# Substitutions in a nanobody against a Malvaceae NAC domain-containing protein

Target sequence: MELDAYVHQFLRTGIPPGYRFEPTVIELLQDYLLKKVNGEPLPYNIIPECEIYGNQDKEPWKIFIETSTETSYVFTKLKKKSKGKNIDRVAGCGTWKGQKTDPIMYEKMKIGNRKLFIYEVKGSNEGVKGHWIMHEFSLVDKEDKQIGDYVICSIRNKNAKR

Starting nanobody, numbered sequentially along the chain: QVQLQESGGGLVQAGGSLRLSCAASGSGFSIVIMGWYRQAPGKEREFVATIFSNGRTNYADSVKGRFTISRDNAKNTVYLQMNSLKPEDTAVYYCAVAVVFVGSGNTLKDYWGQGTQVTVSS

Modelled complex:
Amino acid sequence: MELDAYVHQFLRTGIPPGYRFEPTVIELLQDYLLKKVNGEPLPYNIIPECEIYGNQDKEPWKIFIETSTETSYVFTKLKKKSKGKNIDRVAGCGTWKGQKTDPIMYEKMKIGNRKLFIYEVKGSNEGVKGHWIMHEFSLVDKEDKQIGDYVICSIRNKNAKR
Amino acid sequence: QVQLQESGGGLVQAGGSLRLSCAASGSGFSIVIMGWYRQAPGKEREFVATIFSNGRTNYADSVKGRFTISRDNAKNTVYLQMNSLKPEDTAVYYCAVAVVFVGSGNTLKDYWGQGTQVTVSS
């Protein structure tokens, strides 16, 4: 069921049917992220803002449901390291380690980047819950520079079993 | 989880006014829709008014021009200003929200308040 149809039924009946959020990459960039960075109101707050980086309580199992097989999407802002231009992706006791960057193409034009991260904790794995992957989606201009201060992150535990 | 606390109901004379409030508490969620529904004795629950996270509103025909829904996003609170009340408005009024929880696959879940009695005497 499309999100607009779900909300319409809620408005009419007050008893919403089941809904599953499964956007394409193009929908993420054009229908959500572009509007967010342009300051346009989204009709629905289906992608919440969530700080996923930082030193305290940002381990993915503290934010996301470890046993869920679903991918979760959030808006977040990137944090620069103190004096550098590099992005600080520390998250509690570990760090989101970059693996790969792919261009996002629309009608033969690059409109964004999709970056893959794996959550890693140095040292003992005691207390680490799950194996977490994240895609970070950004809009870019012609000079490959991020547009706006928001990105969308998709997160899931690849060890969750159906 | 989401907890809803309703207030503002009571007994009022026809032509009078009441203001209902509903505060949503909890953590890890974003509110997509807040609204009011009502149920009179022997009748099914009916839609009264909703407000979207972007401020857009919708009203049942029977209350248009008399009721106003509003919200305070900082407090996660929705209000229903009910003016020119009629005996036909007598019902239990329920607050309802549709929310998304971080980490739940961006699924919408609805929560309902306990209800607050509104009685309009002729």
């Amino acid at each position: 069921m499309e999100l607009d149809a779900y909300v319409h039924q809620f408005l009419r009946t007050g008893i919403p049917p089941g809904y599953r959020f499964e956007p394409t990459v193009i929908e993420l960039l054009q229908d959500y992220l572009l509007k967010k960075v342009n300051g346009e109101p989204l009709p629905y707050n289906i992608i919440p803002e969530c700080e996923i980086y930082g030193n305290q309580d940002k381990e993915p199992w503290k934010i996301f449901i470890e046993t869920s097989t679903e991918t979760s999407y959030v808006f977040t802002k990137l944090k620069k390291k103190s004096k550098g231009k590099n992005i600080d992706r520390v998250a509690g006791c570990g760090t989101w380690k970059g693996q790969k960057t792919d261009p996002i193409m629309y009608e033969k034009m690059k409109i964004g980047n999709r970056k893959l991260f794996i959550y890693e904790v140095k040292g003992s794995n005691e207390g680490v819950k799950g194996h977490w992957i994240m895609h970070e989606f950004s809009l870019v201009d012609k000079e490959d520079k991020q547009i706006g201060d928001y990105v969308i992150c998709s997160i899931r535990n690849k060890n969750a079993k159906r | 989880q989401v907890q809803l606390q309703e207030s503002g109901g009571g007994l009022v004379q026809a032509g009078g006014s009441l203001r209902l409030s509903c505060a949503a508490s909890g953590s890890g969620f974003s509110i997509v829709i807040m609204g009011w529904y009502r149920q009179a004795p022997g009748k099914e629950r009916e839609f009264v008014a909703t407000i979207f996270s972007n401020g857009r509103t919708n009203y049942a025909d029977s209350v248009k021009g008399r009721f106003t829904i509003s919200r305070d996003n900082a407090k996660n609170t929705v209000y229903l200003q009910m003016n020119s009340l009629k005996p036909e408005d007598t019902a239990v009024y329920y607050c309802a929200v549709a929310v998304v929880f971080v980490g739940s696959g961006n699924t919408l879940k609805d929560y309902w308040g306990q209800g607050t009695q509104v009685t309009v005497s002729s």

All structures and outcomes here are computed predictions, and real binding may differ.

## S30T + I33F

The modelled interaction gets stronger with S30T + I33F. In the binder's CDR1, Phe33 keeps isoleucine's contact with target Val7 and also reaches Phe10, plausibly because its ring covers more of this hydrophobic patch. Binder Thr30 settles against target Asn45, while binder Ala98 loses contact with target Phe10. Either substitution could be responsible, and both enter the baseline, the best design so far.

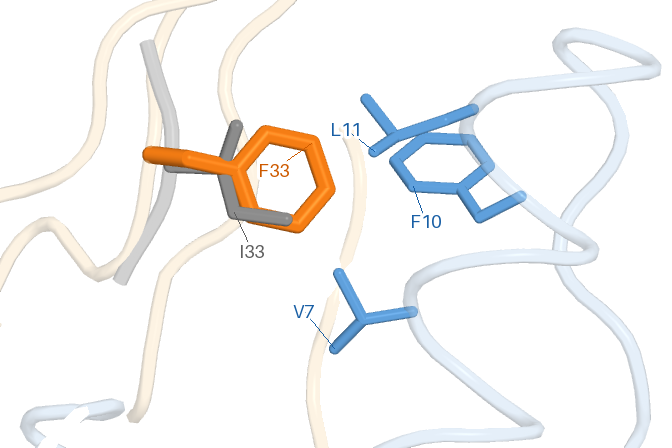
I33F beside target Val7, Phe10 and Leu11, with the old side chain gray, the new one orange and target residues blue. In every panel, a dashed line is a polar contact in that particular model; only those that persist from model to model count as bonds in the text.

## V102T + G105I

Predicted binding is sharply reduced by V102T + G105I. In the baseline's CDR3, Val102 touches target Pro48 and Cys50, and the Gly105 backbone hydrogen-bonds to target Ser72. The mutant cannot be placed reliably, so the cause is uncertain: threonine adds polarity to a nonpolar contact, and isoleucine may crowd the loop. Neither is kept.

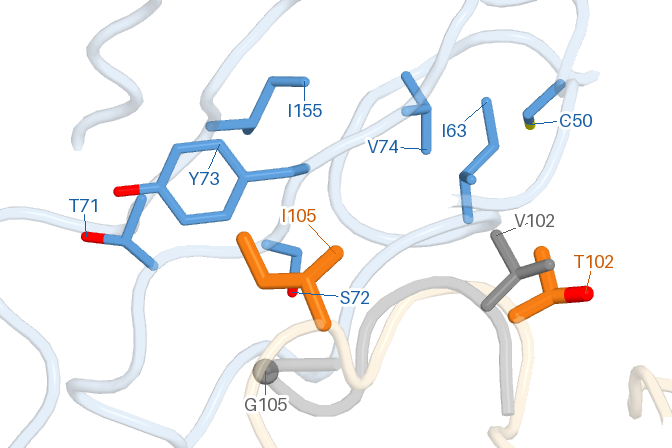
V102T + G105I overlaid on the baseline pose, near target Cys50, Ser72 and Val74.

## T30Y + T50I + G103T + G105H

This mutant is less likely to bind, by the model, and is dropped. Binder Tyr30 trades target Asn45 for Pro48 and a hydrogen bond to the Glu49 backbone, while binder Ile50 still meets target Leu11. Binder His105 touches target Ile65 and Glu70 and bonds to Ser68 and Ser72. However, binder Thr103 merely rests against target Ile65, losing glycine's backbone hydrogen bonds to Ile65 and Ser72. That loss may outweigh the added contacts.

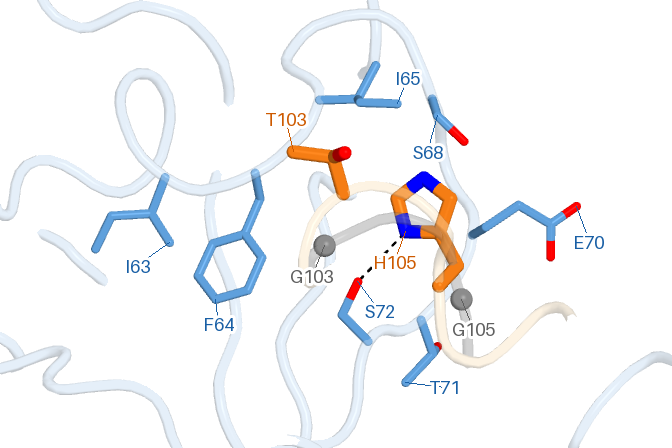
G103T + G105H near target Ile65, Ser68, Glu70 and Ser72.

## V102I

V102I leaves predicted binding essentially unchanged. Binder Ile102 touches target Pro48 and Cys50 just as valine does, so the extra carbon seems to fit without finding a new partner. The baseline retains valine.

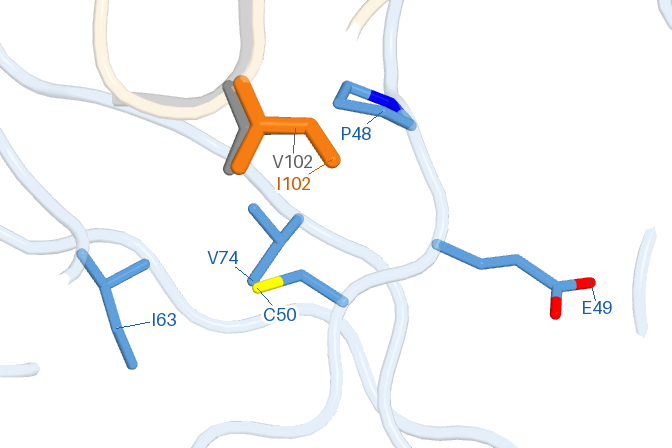
V102I beside target Pro48, Cys50 and Val74.

## S104L + L108A

S104L + L108A is predicted to destabilize the complex greatly and is discarded. Binder Leu104 gains contact with target Ile65, but Ala108 gives up leucine's hold on target Tyr6 and Ile46. Binder Gly103 also loses its bond to target Ser72. A gap in the hydrophobic packing is a likely cause, though the substitutions are not separated.

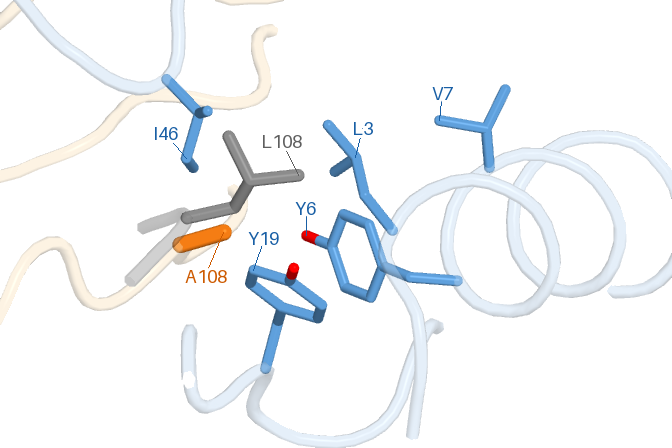
L108A among target Tyr6, Tyr19 and Ile46.

## R56A + G103S + G105I + N106S

The modelled interaction gets much weaker, and the baseline stands. Binder Arg56 only grazes the target, but Gly103 and Gly105 both bond to target Ser72. Binder Asn106 lies against target Phe21 and Tyr73 and hydrogen-bonds to the backbones of Ile46 and Tyr73. Disturbing this CDR3 network may explain why the mutant has no dependable placement.

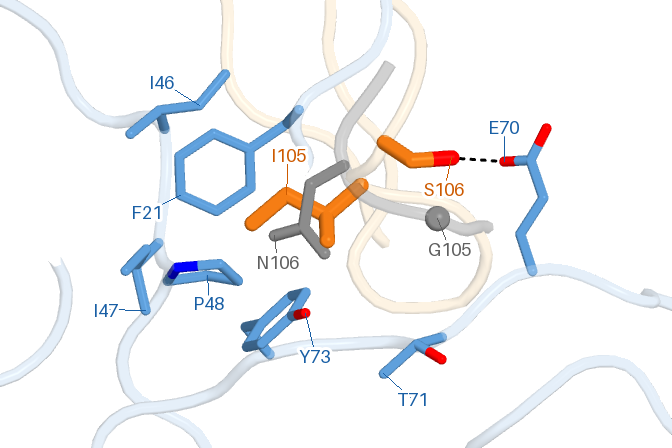
G105I + N106S near target Phe21, Ile46 and Tyr73.

## D110W

Predicted binding stays about the same with D110W. Binder Trp110 keeps aspartate's contacts with target Phe10 and Pro16 and adds a hydrogen bond to Tyr6. There is evidently room for a large ring, but an extra bond need not bring a net gain. Aspartate stays.

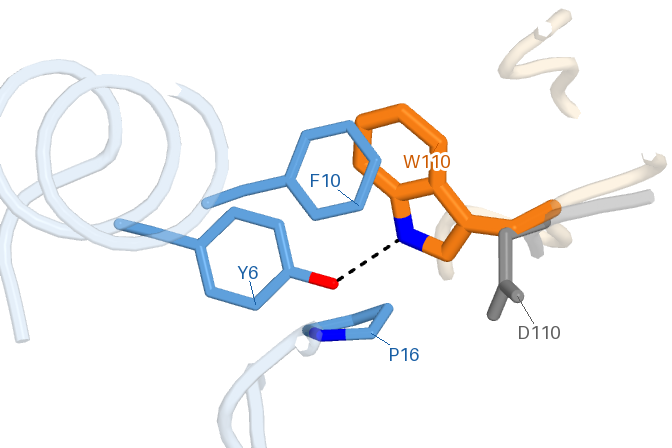
D110W beside target Tyr6, Phe10 and Pro16.

## N106I

N106I makes the nanobody far less likely to bind, by the model, and is rejected. No reliable bound arrangement emerges. Isoleucine is close to asparagine in size, but its side chain cannot hydrogen-bond to the backbones of target Ile46 and Tyr73. Despite the aromatic neighbours, this site appears to need a polar group.

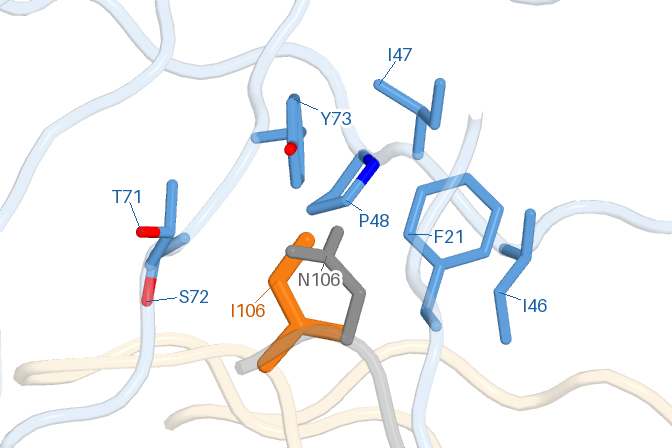
N106I overlaid on the baseline pose, near target Phe21, Ile46 and Tyr73.

## N106A

With N106A, predicted binding is greatly reduced, and the nanobody's position is again uncertain. Alanine is too small for crowding to be a likely explanation. Its result points instead to the missing amide and its bonds to the target backbone. Binder Asn106 remains.

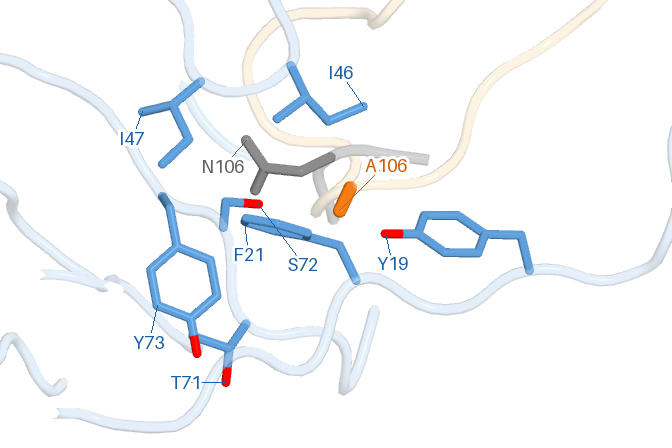
N106A overlaid on the baseline pose, beside target Phe21, Ile46 and Tyr73.

## T30S + V32I + G103S + S104T

This combination is predicted to stabilize the complex and becomes the baseline. Binder Ser30, restored, touches target Pro48 in place of Asn45, while the larger Ile32 spans target Tyr44 and Asn45. Binder Ser103 loses glycine's bond to target Ser72 but preserves the backbone bond with Ile65 and nestles against Phe64 and Ile65. Binder Thr104 also closes on target Ile65.

Elsewhere, binder Val102 swaps target Cys50 for Val74 and picks up a backbone bond to Ser72, and binder Asn54 bonds to the target Leu42 backbone. Small additions may tighten the fit while sustaining the hydrogen-bond network, but no single substitution can take the credit.

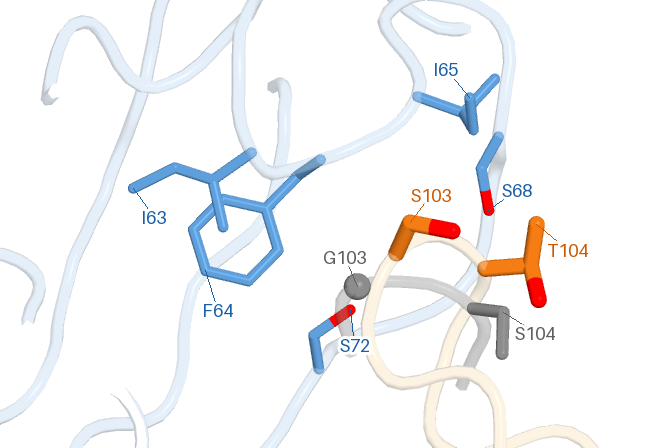
G103S + S104T near target Phe64, Ile65 and Ser72.

## T50Y + L108A

T50Y + L108A weakens the modelled interaction severely and is not carried forward. Binder Tyr50 still meets target Leu11, but Ala108 loses nearly all of leucine's contact with target Tyr6, Tyr19 and Ile46. Binder Ile32 also slips off target Asn45. Both mutants containing L108A fare badly, which implicates it, although tyrosine's bulk could contribute here.

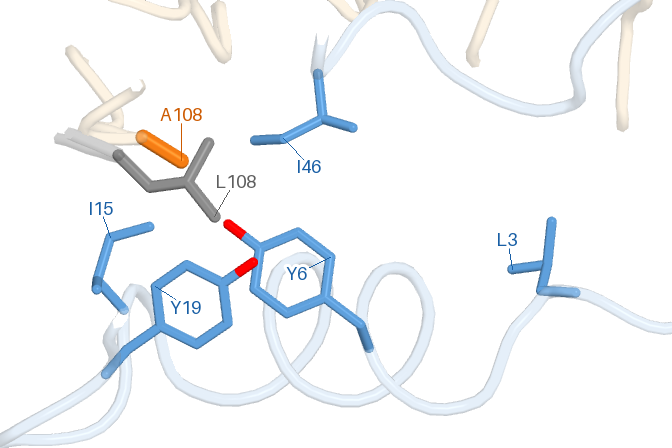
L108A beside target Tyr6, Tyr19 and Ile46.

## A98V

Predicted binding is improved by A98V, which joins the baseline. Binder Ala98 already touches target Phe10, and valine probably offers that ring more nonpolar surface. The binder's framework Tyr37 also comes against Phe10, while losing a hydrogen bond to the target Leu11 backbone. Here the gain traces to one substitution.

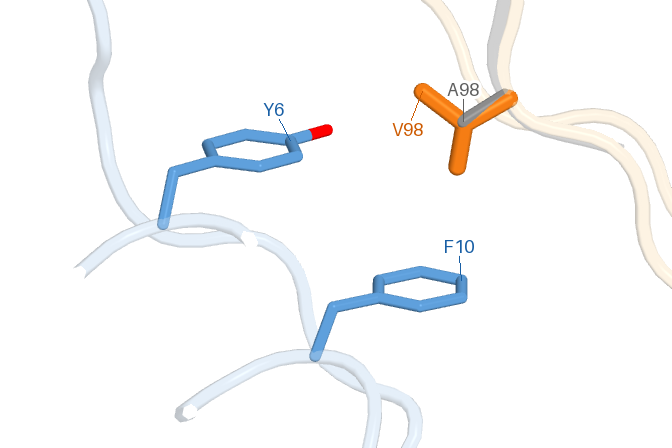
A98V next to target Tyr6 and Phe10.

## V102L + N106V

By the model, V102L + N106V is much less likely to bind, so neither is adopted. The mutant gives no trustworthy complex. Binder Leu102 might fit target Pro48 and Val74 poorly, but losing the Asn106 amide could suffice, judging from the single substitutions there.

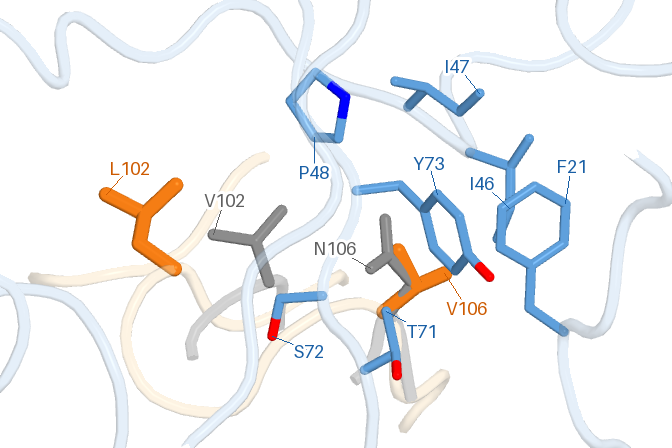
V102L + N106V overlaid on the baseline pose, near target Phe21, Pro48 and Tyr73.

## V100W

V100W is predicted to destabilize the complex severely. Binder Val100 sits against target Ile46 and Pro48, where tryptophan is probably too large, though the mutant's placement is too uncertain to confirm a clash. Valine is retained.

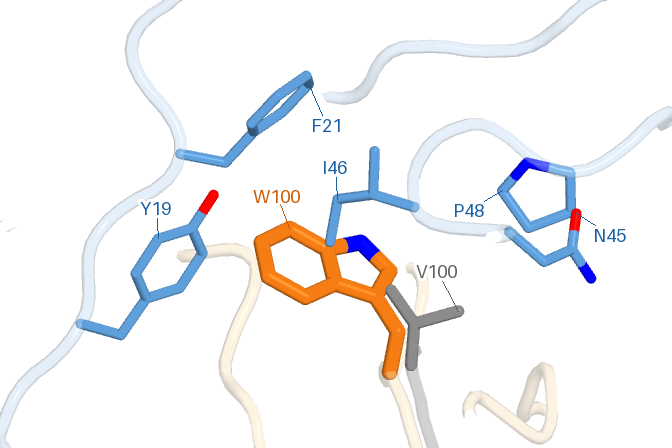
V100W overlaid on the baseline pose, beside target Ile46 and Pro48.

## I32V + N54G

The modelled interaction gets weaker with I32V + N54G. Binder Val32 keeps target Tyr44 but no longer reaches Asn45, and Gly54 in CDR2 loses the bond to the target Leu42 backbone. Binder Phe47 also leaves target Leu11. A new backbone bond from binder Ile31 to target Asn45 apparently cannot compensate, and the baseline holds.

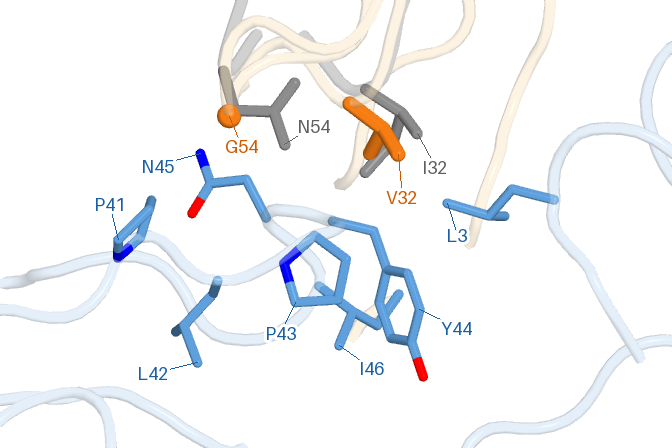
I32V + N54G along target Leu42, Tyr44 and Asn45.

## V98Y + L108M

Predicted binding is heavily reduced by V98Y + L108M, and both are set aside. Binder Tyr98 loses target Phe10 and only brushes Val7, while binder Met108 keeps target Ile46 but loses Tyr6 and Tyr19. The nanobody shifts, costing its Ile32, Tyr37 and Phe47 contacts too. Tyrosine may be too bulky, or methionine a poor match for leucine's branched shape.

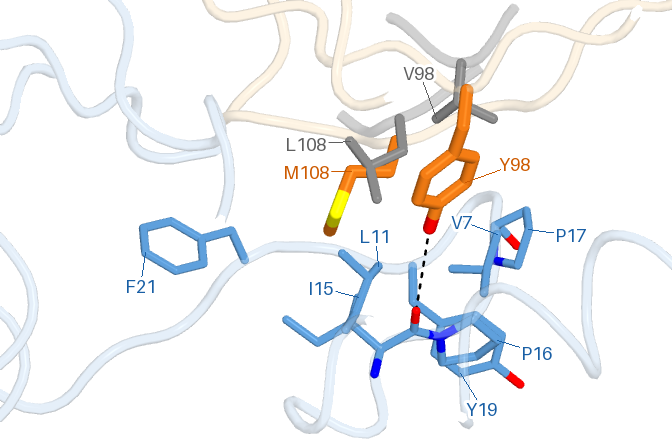
V98Y + L108M near target Val7, Leu11 and Tyr19.

## The resulting design and what this target wants

The best design carries V32I + I33F + A98V + G103S + S104T. It is far more likely to bind than the starting nanobody, by the model, and its interface is predicted with confidence.

Final sequence: QVQLQESGGGLVQAGGSLRLSCAASGSGFSIIFMGWYRQAPGKEREFVATIFSNGRTNYADSVKGRFTISRDNAKNTVYLQMNSLKPEDTAVYYCAVVVVFVSTGNTLKDYWGQGTQVTVSS

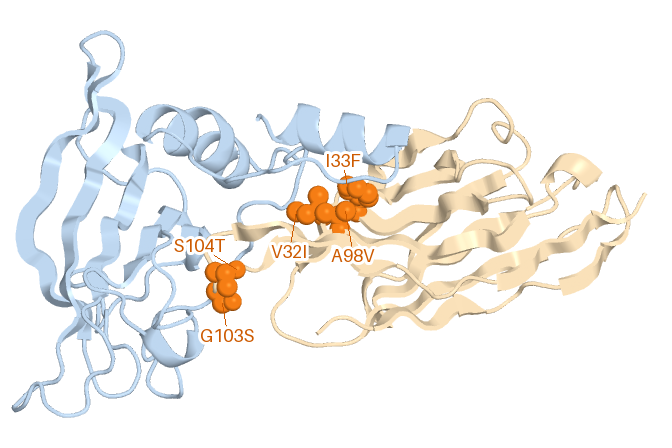
The whole complex, with the target pale blue, the binder pale orange and side chains that differ from the start as orange spheres.

The predictions favor hydrophobic cover for the target helix bearing Val7, Phe10 and Leu11. The binder supplies aromatic Phe33 and compact Val98, supported by Tyr37, Phe47, Phe52 and Trp112. They also favor branched aliphatic side chains at binder positions 32, 100 and 102 along the target's Tyr44 to Pro48 loop, and leucine at 108 against target Tyr6, Tyr19 and Ile46.

The clearest polar preference is binder Asn106, bonded to the target backbone. Before it, small residues (Ser103, Thr104 and Gly105) suit the approach to target Ile65 and Ser72, while binder Asn54 adds a bond at target Leu42.

The predictions argue against replacing binder Asn106 or placing tryptophan at 100. With less certainty, since the evidence comes from combined substitutions, they also disfavor shortening Leu108 and putting large side chains at 98 or 105.